# Designing a minibinder against the Rep protein from Pseudomonadota

Target sequence: MRTEYLTHKGTENILHAIDYAKYIGYNLNTFVTITFDKCFKLNADEIFIKIRESYRRWLTNACSRKNLPKCKPYWLFVFENPHGFTHVHWLVHVPIELEKEFKRKVPKWVKKRKDNVFKHSIDIRQVNIYTDKVLANYLVKGVTPKSIDYFNLQKYAAYQGWFRGRRSMVSHALSLKARRKAAFKASRDRHKWAKRHPELAARYRKPSWYDLKKTVPQVSGLKTFPYQKQFRGKLKRSSAPRRRYCVYRTRRTAA

Starting binder: MTKEEAIKKLEKYSEALDKEPDKEVIKEALDFVEEVLKKERESKKVEKYKRKLSKFLKAFEKGELDDEDVENLVGWAIAYLKGKDGEFFDEEE

This is the structural model for those sequences.
């Protein structure tokens, strides 16, 4: 299955899952970007399934070894292909006691698949809970143009290339089904996390303006939207005979 | 060998992640886990563990397990000896 954009539903699912993870106390505190060799472009989703399985097994066994409560896998991801190199943005919960070990393990899981041909193909960063909305907007920058205004993504949205396979997903514990079972509604509940989990609110400090510049990784490139920006500038639509597509001038935007 | 000794040996391996493991020490501790399983009360879970552990011990002896498989096997064994849940590395979804 080949797609050009994140769907409206996929985008909403990601944004609400981030809010829900905080609401239940399992904030997505670790941001991983894996860049795949171009020879693996068509099977990057299959490779990443195995990397996620390594994470799941490791998480359970590491919690047992450290005498920590069992932790379900809480994560989401988005695939992008803006410069001909497929990469995945993976936002994942890692218990604080296990963060250093996780950083050592991810390169091993990737190397096992023999898809790491570049020294800088893996980027792992910690996420400040107070700045996760900036990161959330960055993650969904490949949103379908029809939904940019709905999600207020005008400053972030950029074409991220086509992708074959599952472009985005949230783990079962953060799924729409799980959120409905918990009666979670993002519009009502997104701000309740700090009162529900005061230890999380105390663990992080609110960022300065200077800190906000450091939240979003610089690994991904930016793409100009192909022709979609003209319609948001109130461009009159053509009444010409039906063609397969319309060609418009493109503009470059920063992401 | 005691349960506590087996846990110590397996944890030493897990903590020294970037060193060559002493395969004889790991094998001895895993053989102990296999003996513990053989003495356990029968259940679907115990029989699954017996089959999988025997399979992977044979692969371990032949050098057919990669580092991640060994780490997962050791991690599961530690969890099992502590009476906790562990993930066996070839578990199906």
């Amino acid at each position: 299955m080949r797609t050009e954009y994140l769907t409206h539903k996929g985008t909403e699912n990601i944004l609400h899952a981030i809010d829900y993870a905080k609401y239940i106390g399992y904030n997505l505190n670790t941001f991983v970007t894996i860049t795949f060799d171009k020879c693996f472009k068509l099977n990057a989703d299959e490779i990443f399934i195995k990397i996620r399985e390594s994470y799941r097994r490791w998480l359970t066994n590491a919690c047992s070894r450290k005498n920590l409560p069992k932790c379900k896998p809480y994560w989401l991801f988005v695939f992008e292909n803006p410069h001909g190199f497929t990469h995945v943005h993976w936002l994942v919960h890692v218990p604080i006691e296990l963060e250093k070990e996780f950083k050592r393990k991810v390169p091993k899981w990737v190397k096992k698949r023999k898809d790491n041909v570049f020294k800088h193909s893996i980027d792992i960063r910690q996420v400040n809970i107070y700045t996760d909305k900036v990161l959330a907007n960055y993650l969904v920058k490949g949103v379908t143009p029809k939904s940019i205004d709905y999600f207020n993504l005008q400053k972030y949205a950029a074409y991220q290339g086509w992708f074959r396979g599952r472009r985005s997903m949230v783990s079962h514990a953060l799924s729409l089904k799980a959120r409905r079972k918990a009666a979670f509604k993002a519009s009502r509940d997104r701000h309740k996390w700090a009162k529900r989990h005061p230890e999380l609110a105390a663990r992080y400090r609110k960022p300065s303006w200077y800190d906000l510049k450091k939240t979003v990784p610089q690994v991904s490139g930016l793409k100009t939207f192909p022709y979609q920006k003209q319609f948001r500038g109130k461009l009159k639509r053509s009444s010409a005979p039906r063609r397969r597509y319309c060609v418009y001038r493109t503009r470059r935007t920063a992401a | 060998m005691t349960k506590e000794e087996a846990i110590k040996k397996l944890e030493k391996y897990s903590e020294a992640l970037d060193k060559e493991p002493d395969k004889e020490v790991i094998k001895e501790a895993l053989d102990f886990v296999e003996e513990v399983l053989k003495k356990e009360r029968e259940s679907k879970k115990v029989e699954k563990y017996k089959r999988k552990l025997s399979k992977f011990l044979k692969a371990f002896e032949k050098g057919e397990l990669d580092d991640e498989d060994v780490e997962n096997l050791v991690g599961w064994a530690i969890a099992y000896l502590k009476g906790k849940d562990g993930e066996f590395f070839d578990e199906e979804e």

All structures and binding outcomes here are computed predictions, with no experiments behind them.

## 1. Y49K and E87P

The first variant changed the binder's Y to K at position 49 and E to P at position 87. Y49, in helix 3, had no lasting target contact. E87, in a loop, formed a salt bridge with the target's R56, lay against R57 and T60, and hydrogen-bonded to N61 through its backbone.

This variant was predicted to be a far weaker binder than the starting design. No reliable binding pose emerged, and the pair alone could not show which mutation was responsible.

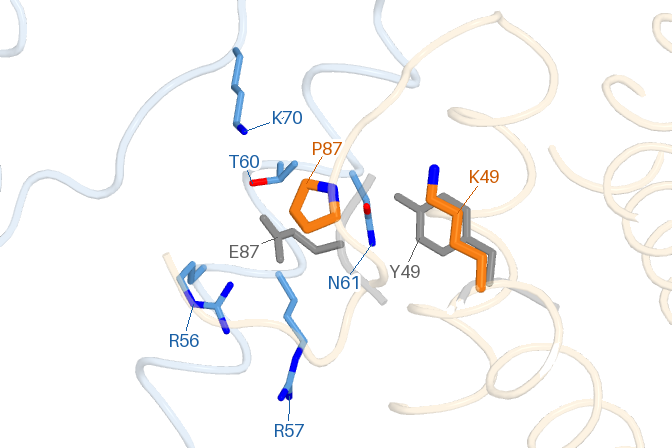
E87P and Y49K overlaid on the earlier pose near R56, R57, T60, N61 and K70, with old side chains gray, new ones orange and target residues blue. In every panel, a dashed line is a polar contact in that particular model; some don't hold up in repeat predictions, and the text doesn't count them.

## 2. E87P

Next, E to P at position 87 was tested alone, replacing the glutamate that met the target's R56, R57, T60 and N61.

Introduced into the starting design, the mutation greatly loosened predicted binding and left no dependable pose. Proline was therefore damaging by itself. It lacks an amide hydrogen and restricts the backbone, so it may have disrupted the loop's bond to N61.

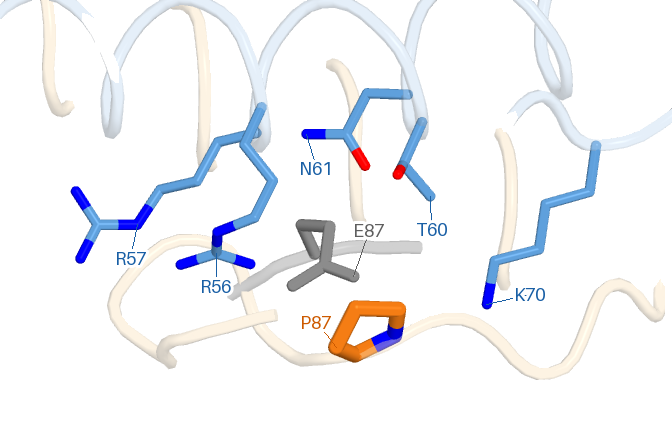
E87P overlaid on the earlier pose, beside target R56, R57, T60, N61 and K70.

## 3. F88D

One step along the loop, F became D at position 88. F88 had only grazed the target's R57.

Predicted target engagement fell far below that of the starting design, with no convincing pose. The lost contact seemed too minor to explain this, though the ring may have supported the binder's own structure.

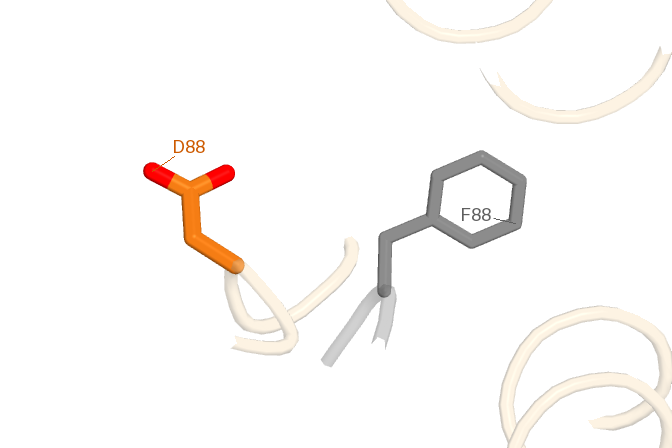
F88D overlaid on the earlier pose, with no target residue near enough to show.

## 4. E71Y and G75L

Helix 4 received E to Y at position 71 and G to L at position 75. E71 had formed salt bridges with the target's K105 and K108, while G75 just brushed N61.

With these mutations, the binder was expected to grip the target far worse than the starting design. Its placement became uncertain. Tyrosine gave up the charge pairing and leucine may have crowded the interface, but their effects were not separated.

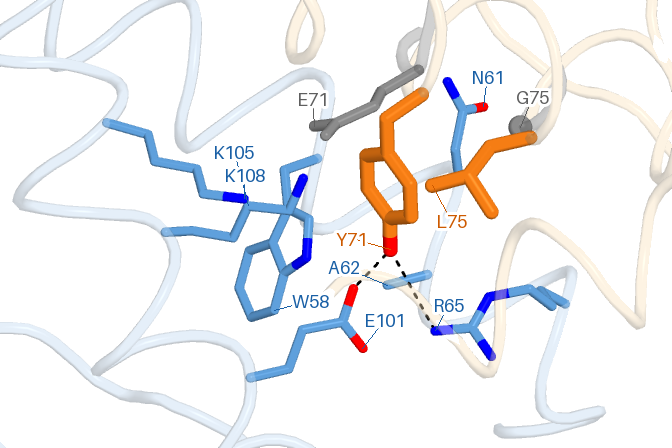
E71Y and G75L among target W58, N61, A62, R65, E101, K105 and K108.

## 5. F56Y and W76F

This variant changed F to Y at binder position 56, in helix 3, and W to F at position 76, in helix 4. F56 had no persistent target contact, and W76 only skimmed the target's N61.

Relative to the starting design, the pair made the predicted interaction weaker. No trustworthy pose was found. Target contacts offered little explanation, but an added hydroxyl or a smaller ring could have disturbed the binder's internal packing.

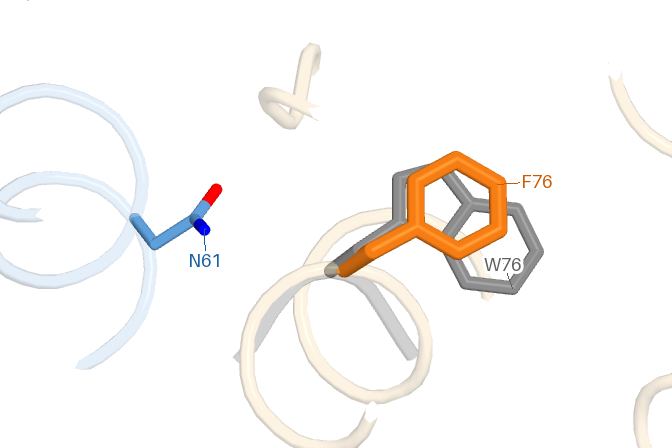
W76F next to target N61.

## 6. S14L and F89P

Here S became L at position 14, in helix 1, and F became P at loop position 89. S14 had made only glancing contact with the target's R65, and F89 had no consistent contact.

The modelled interaction benefited greatly, making this the best design so far, and both mutations were kept. L14 packed against R65, and the P89 backbone hydrogen-bonded to R57. The binder's N72 and E91 also gained backbone hydrogen bonds, to N61 and R56 respectively. Leucine plausibly covered the nonpolar stem of arginine while proline steadied the loop, although neither was tested alone.

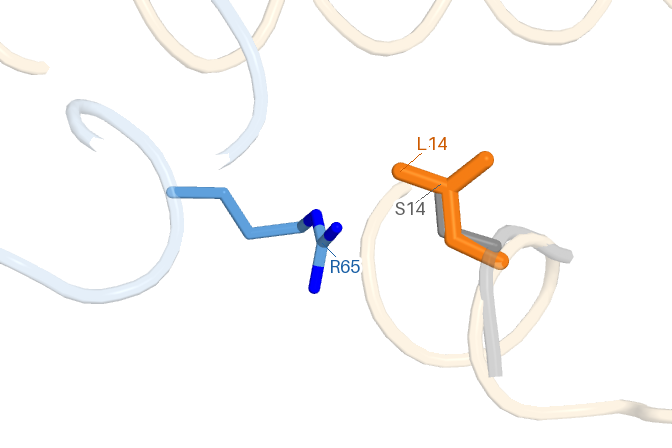
S14L beside target R65.

## 7. D69L and N72Y

In helix 4, D became L at position 69 and N became Y at position 72. D69 had formed a salt bridge with the target's K112, and N72 a backbone hydrogen bond with N61.

Set against the best design so far, this variant was a far weaker predicted binder, without a credible pose. Losing the acid facing K112, forcing in a bulky ring, or both could have been responsible.

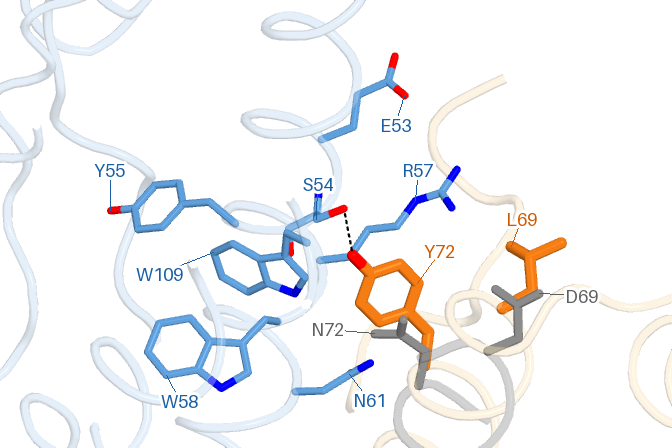
N72Y and D69L near target E53, S54, Y55, R57, W58, N61 and W109.

## 8. E68D and G75S

Also in helix 4, E became D at position 68 and G became S at position 75. E68 had hydrogen-bonded to the target's S54, rested on W109 and formed salt bridges with K112 and R113. G75 had lightly touched N61.

Built into the best design so far, the mutations tightened predicted binding, and both were carried forward. D68 paired with K105 and K112 and lay against K108, while S75 both hydrogen-bonded to R65 and packed against it.

Elsewhere, the binder's N72 traded its bond to N61 for one to K105. E71 gained a salt bridge with R104 but approached the like-charged E101, and E91 lost backbone bonds to R56 and R57. The helix seemed to have settled differently against the basic surface, though neither mutation could be credited separately.

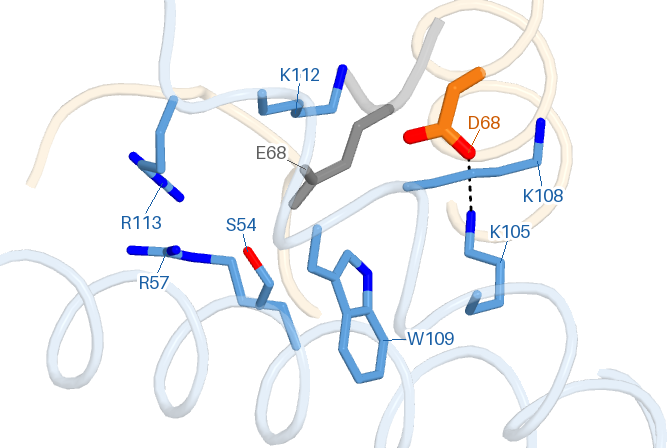
E68D with target S54, R57, K105, K108, W109, K112 and R113.

## 9. G86H

The sole mutation was G to H at loop position 86, where glycine had scarcely touched the target's T60 and N61.

Computed target engagement improved over the best design so far, so H86 was retained. Histidine still only grazed the same residues, and the binder's D85 lost its salt bridge with K70. The contacts did not explain the gain, although replacing glycine might have made the loop less floppy.

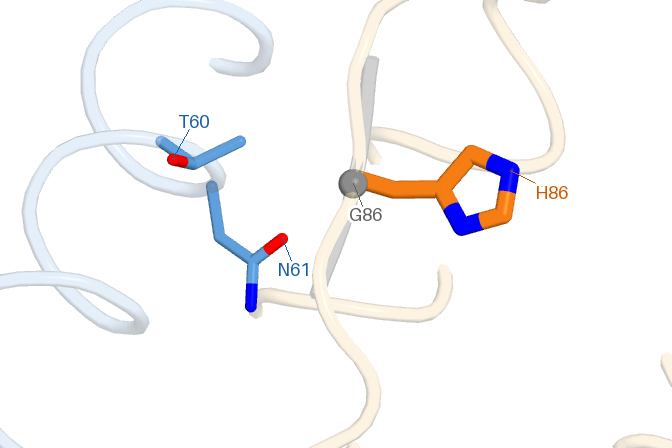
G86H beside target T60 and N61.

## 10. S75E and E92D

This variant changed S to E at position 75 and E to D at loop position 92. S75 had nestled against the target's R65 and hydrogen-bonded to it, whereas E92 had no stable contact.

With this pair, the predicted grip was far worse than in the best design so far. No clear pose remained. Glutamate might seem a natural partner for R65, but it could have been too large here or repelled by the target's E101. A contribution from E92D could not be excluded.

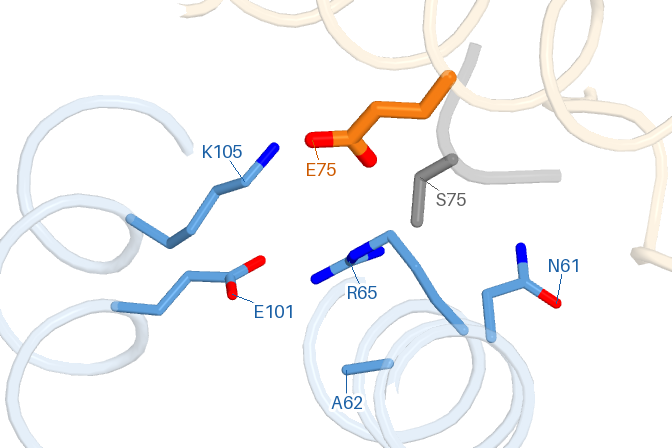
S75E among target N61, A62, R65, E101 and K105.

## 11. E87S and D90E

The loop received E to S at position 87 and D to E at position 90. E87 still had its salt bridge to the target's R56 and its contacts with R57, T60 and N61. D90 had a backbone hydrogen bond to R57.

Relative to the best design so far, the predicted interaction was about equally strong, and the mutations were not kept. S87 lost the salt bridge but preserved the packing and the backbone bond. E90 exchanged the R57 bond for a salt bridge with R113, and D85 paired with K70 again. Either the charge at position 87 was dispensable or these gains offset its loss.

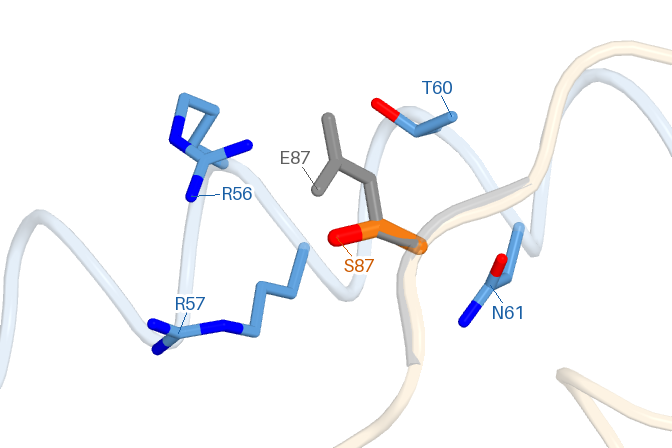
E87S beside target R56, R57, T60 and N61.

## 12. E71K and E87I

Here E became K at position 71 and E became I at position 87. E71 had paired with the target's R104 and K105 while sitting near E101. E87 had engaged R56, R57, T60 and N61.

The predicted interaction suffered severely compared with the best design so far, and the pose was unresolved. Lysine probably met repulsion from R104 and K105, and branched isoleucine may have fitted the loop poorly. Either could have accounted for the drop.

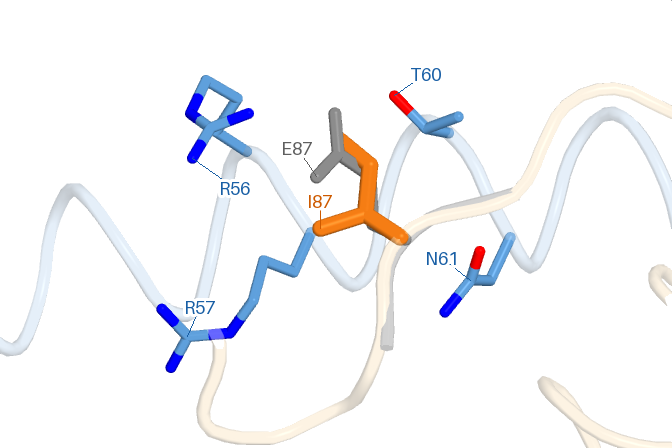
E87I beside target R56, R57, T60 and N61.

## 13. I78V and E91F

This variant changed I to V at position 78, in helix 4, and E to F at loop position 91. I78 had leaned on the target's R65, and E91 had by now formed a salt bridge with R113.

Against the best design so far, it was a much weaker binder in the prediction, with no reliable placement. Valine may have covered R65 less well and phenylalanine could not pair with R113, but neither was isolated.

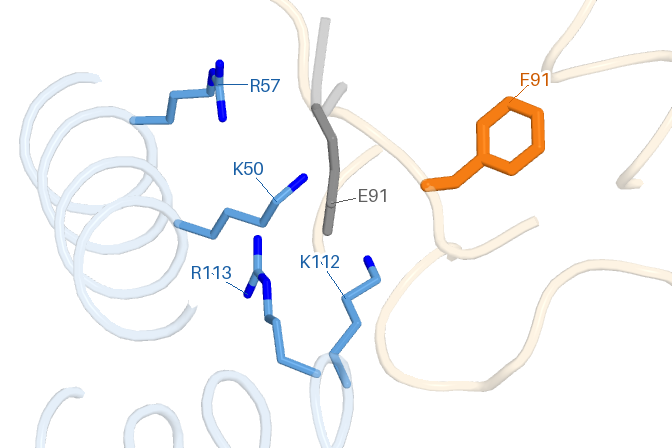
E91F overlaid on the earlier pose, near target K50, R57, K112 and R113.

## 14. L14K and K82P

The mutations were L to K at position 14 and K to P at position 82, in helix 4. L14 had packed against the target's R65, while K82 had hydrogen-bonded to the R65 backbone and to N67.

Added to the best design so far, they sharply loosened predicted binding and left the pose in doubt. Lysine could have been repelled by R65, while proline removed a hydrogen-bonding side chain and may have distorted the helix.

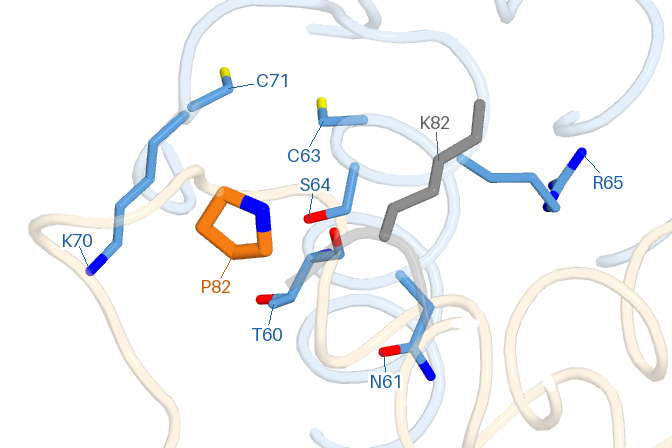
K82P overlaid on the earlier pose, near target T60, N61, C63, S64, R65, K70 and C71.

## What the predictions favor

The best design overall was variant 9, carrying S14L, E68D, G75S, G86H and F89P. It had a confidently modelled interface and was predicted to bind far better than the starting design.

Final sequence: MTKEEAIKKLEKYLEALDKEPDKEVIKEALDFVEEVLKKERESKKVEKYKRKLSKFLKAFEKGELDDDDVENLVSWAIAYLKGKDHEFPDEEE

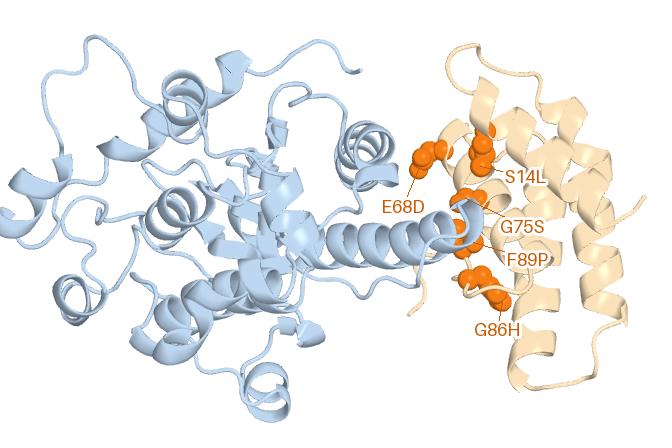
The final complex, with the target pale blue, the binder pale orange and the side chains changed from the start shown as orange spheres.

Against this largely basic site, the predictions favored acids along binder helix 4: D68 facing the target's K105, D69 facing K112, and E71 facing R104 and K105. N72 added a hydrogen bond to K105. Around the target's R65, they favored nonpolar packing from L14 and I78, a small polar residue at position 75, and K82 reaching the R65 backbone and N67.

In the binder's loop, K84 and D85 met the target's S64, N67 and K70, while the backbones of E87 and D90 bonded to N61 and R57. E91 supplied an acid for R113. Position 87 accepted glutamate or, alongside D90E, serine. Histidine was preferred over glycine at position 86, and proline at 89 arrived in a favorable pair.

The clearest things to avoid were proline at binder position 87 and aspartate at 88. Paired mutations also argued, less decisively, against removing the acids at 69, 71 or 91, adding bulk at 72 or 75, disturbing the residues around the target's R65, or altering the binder's aromatics at 56 and 76.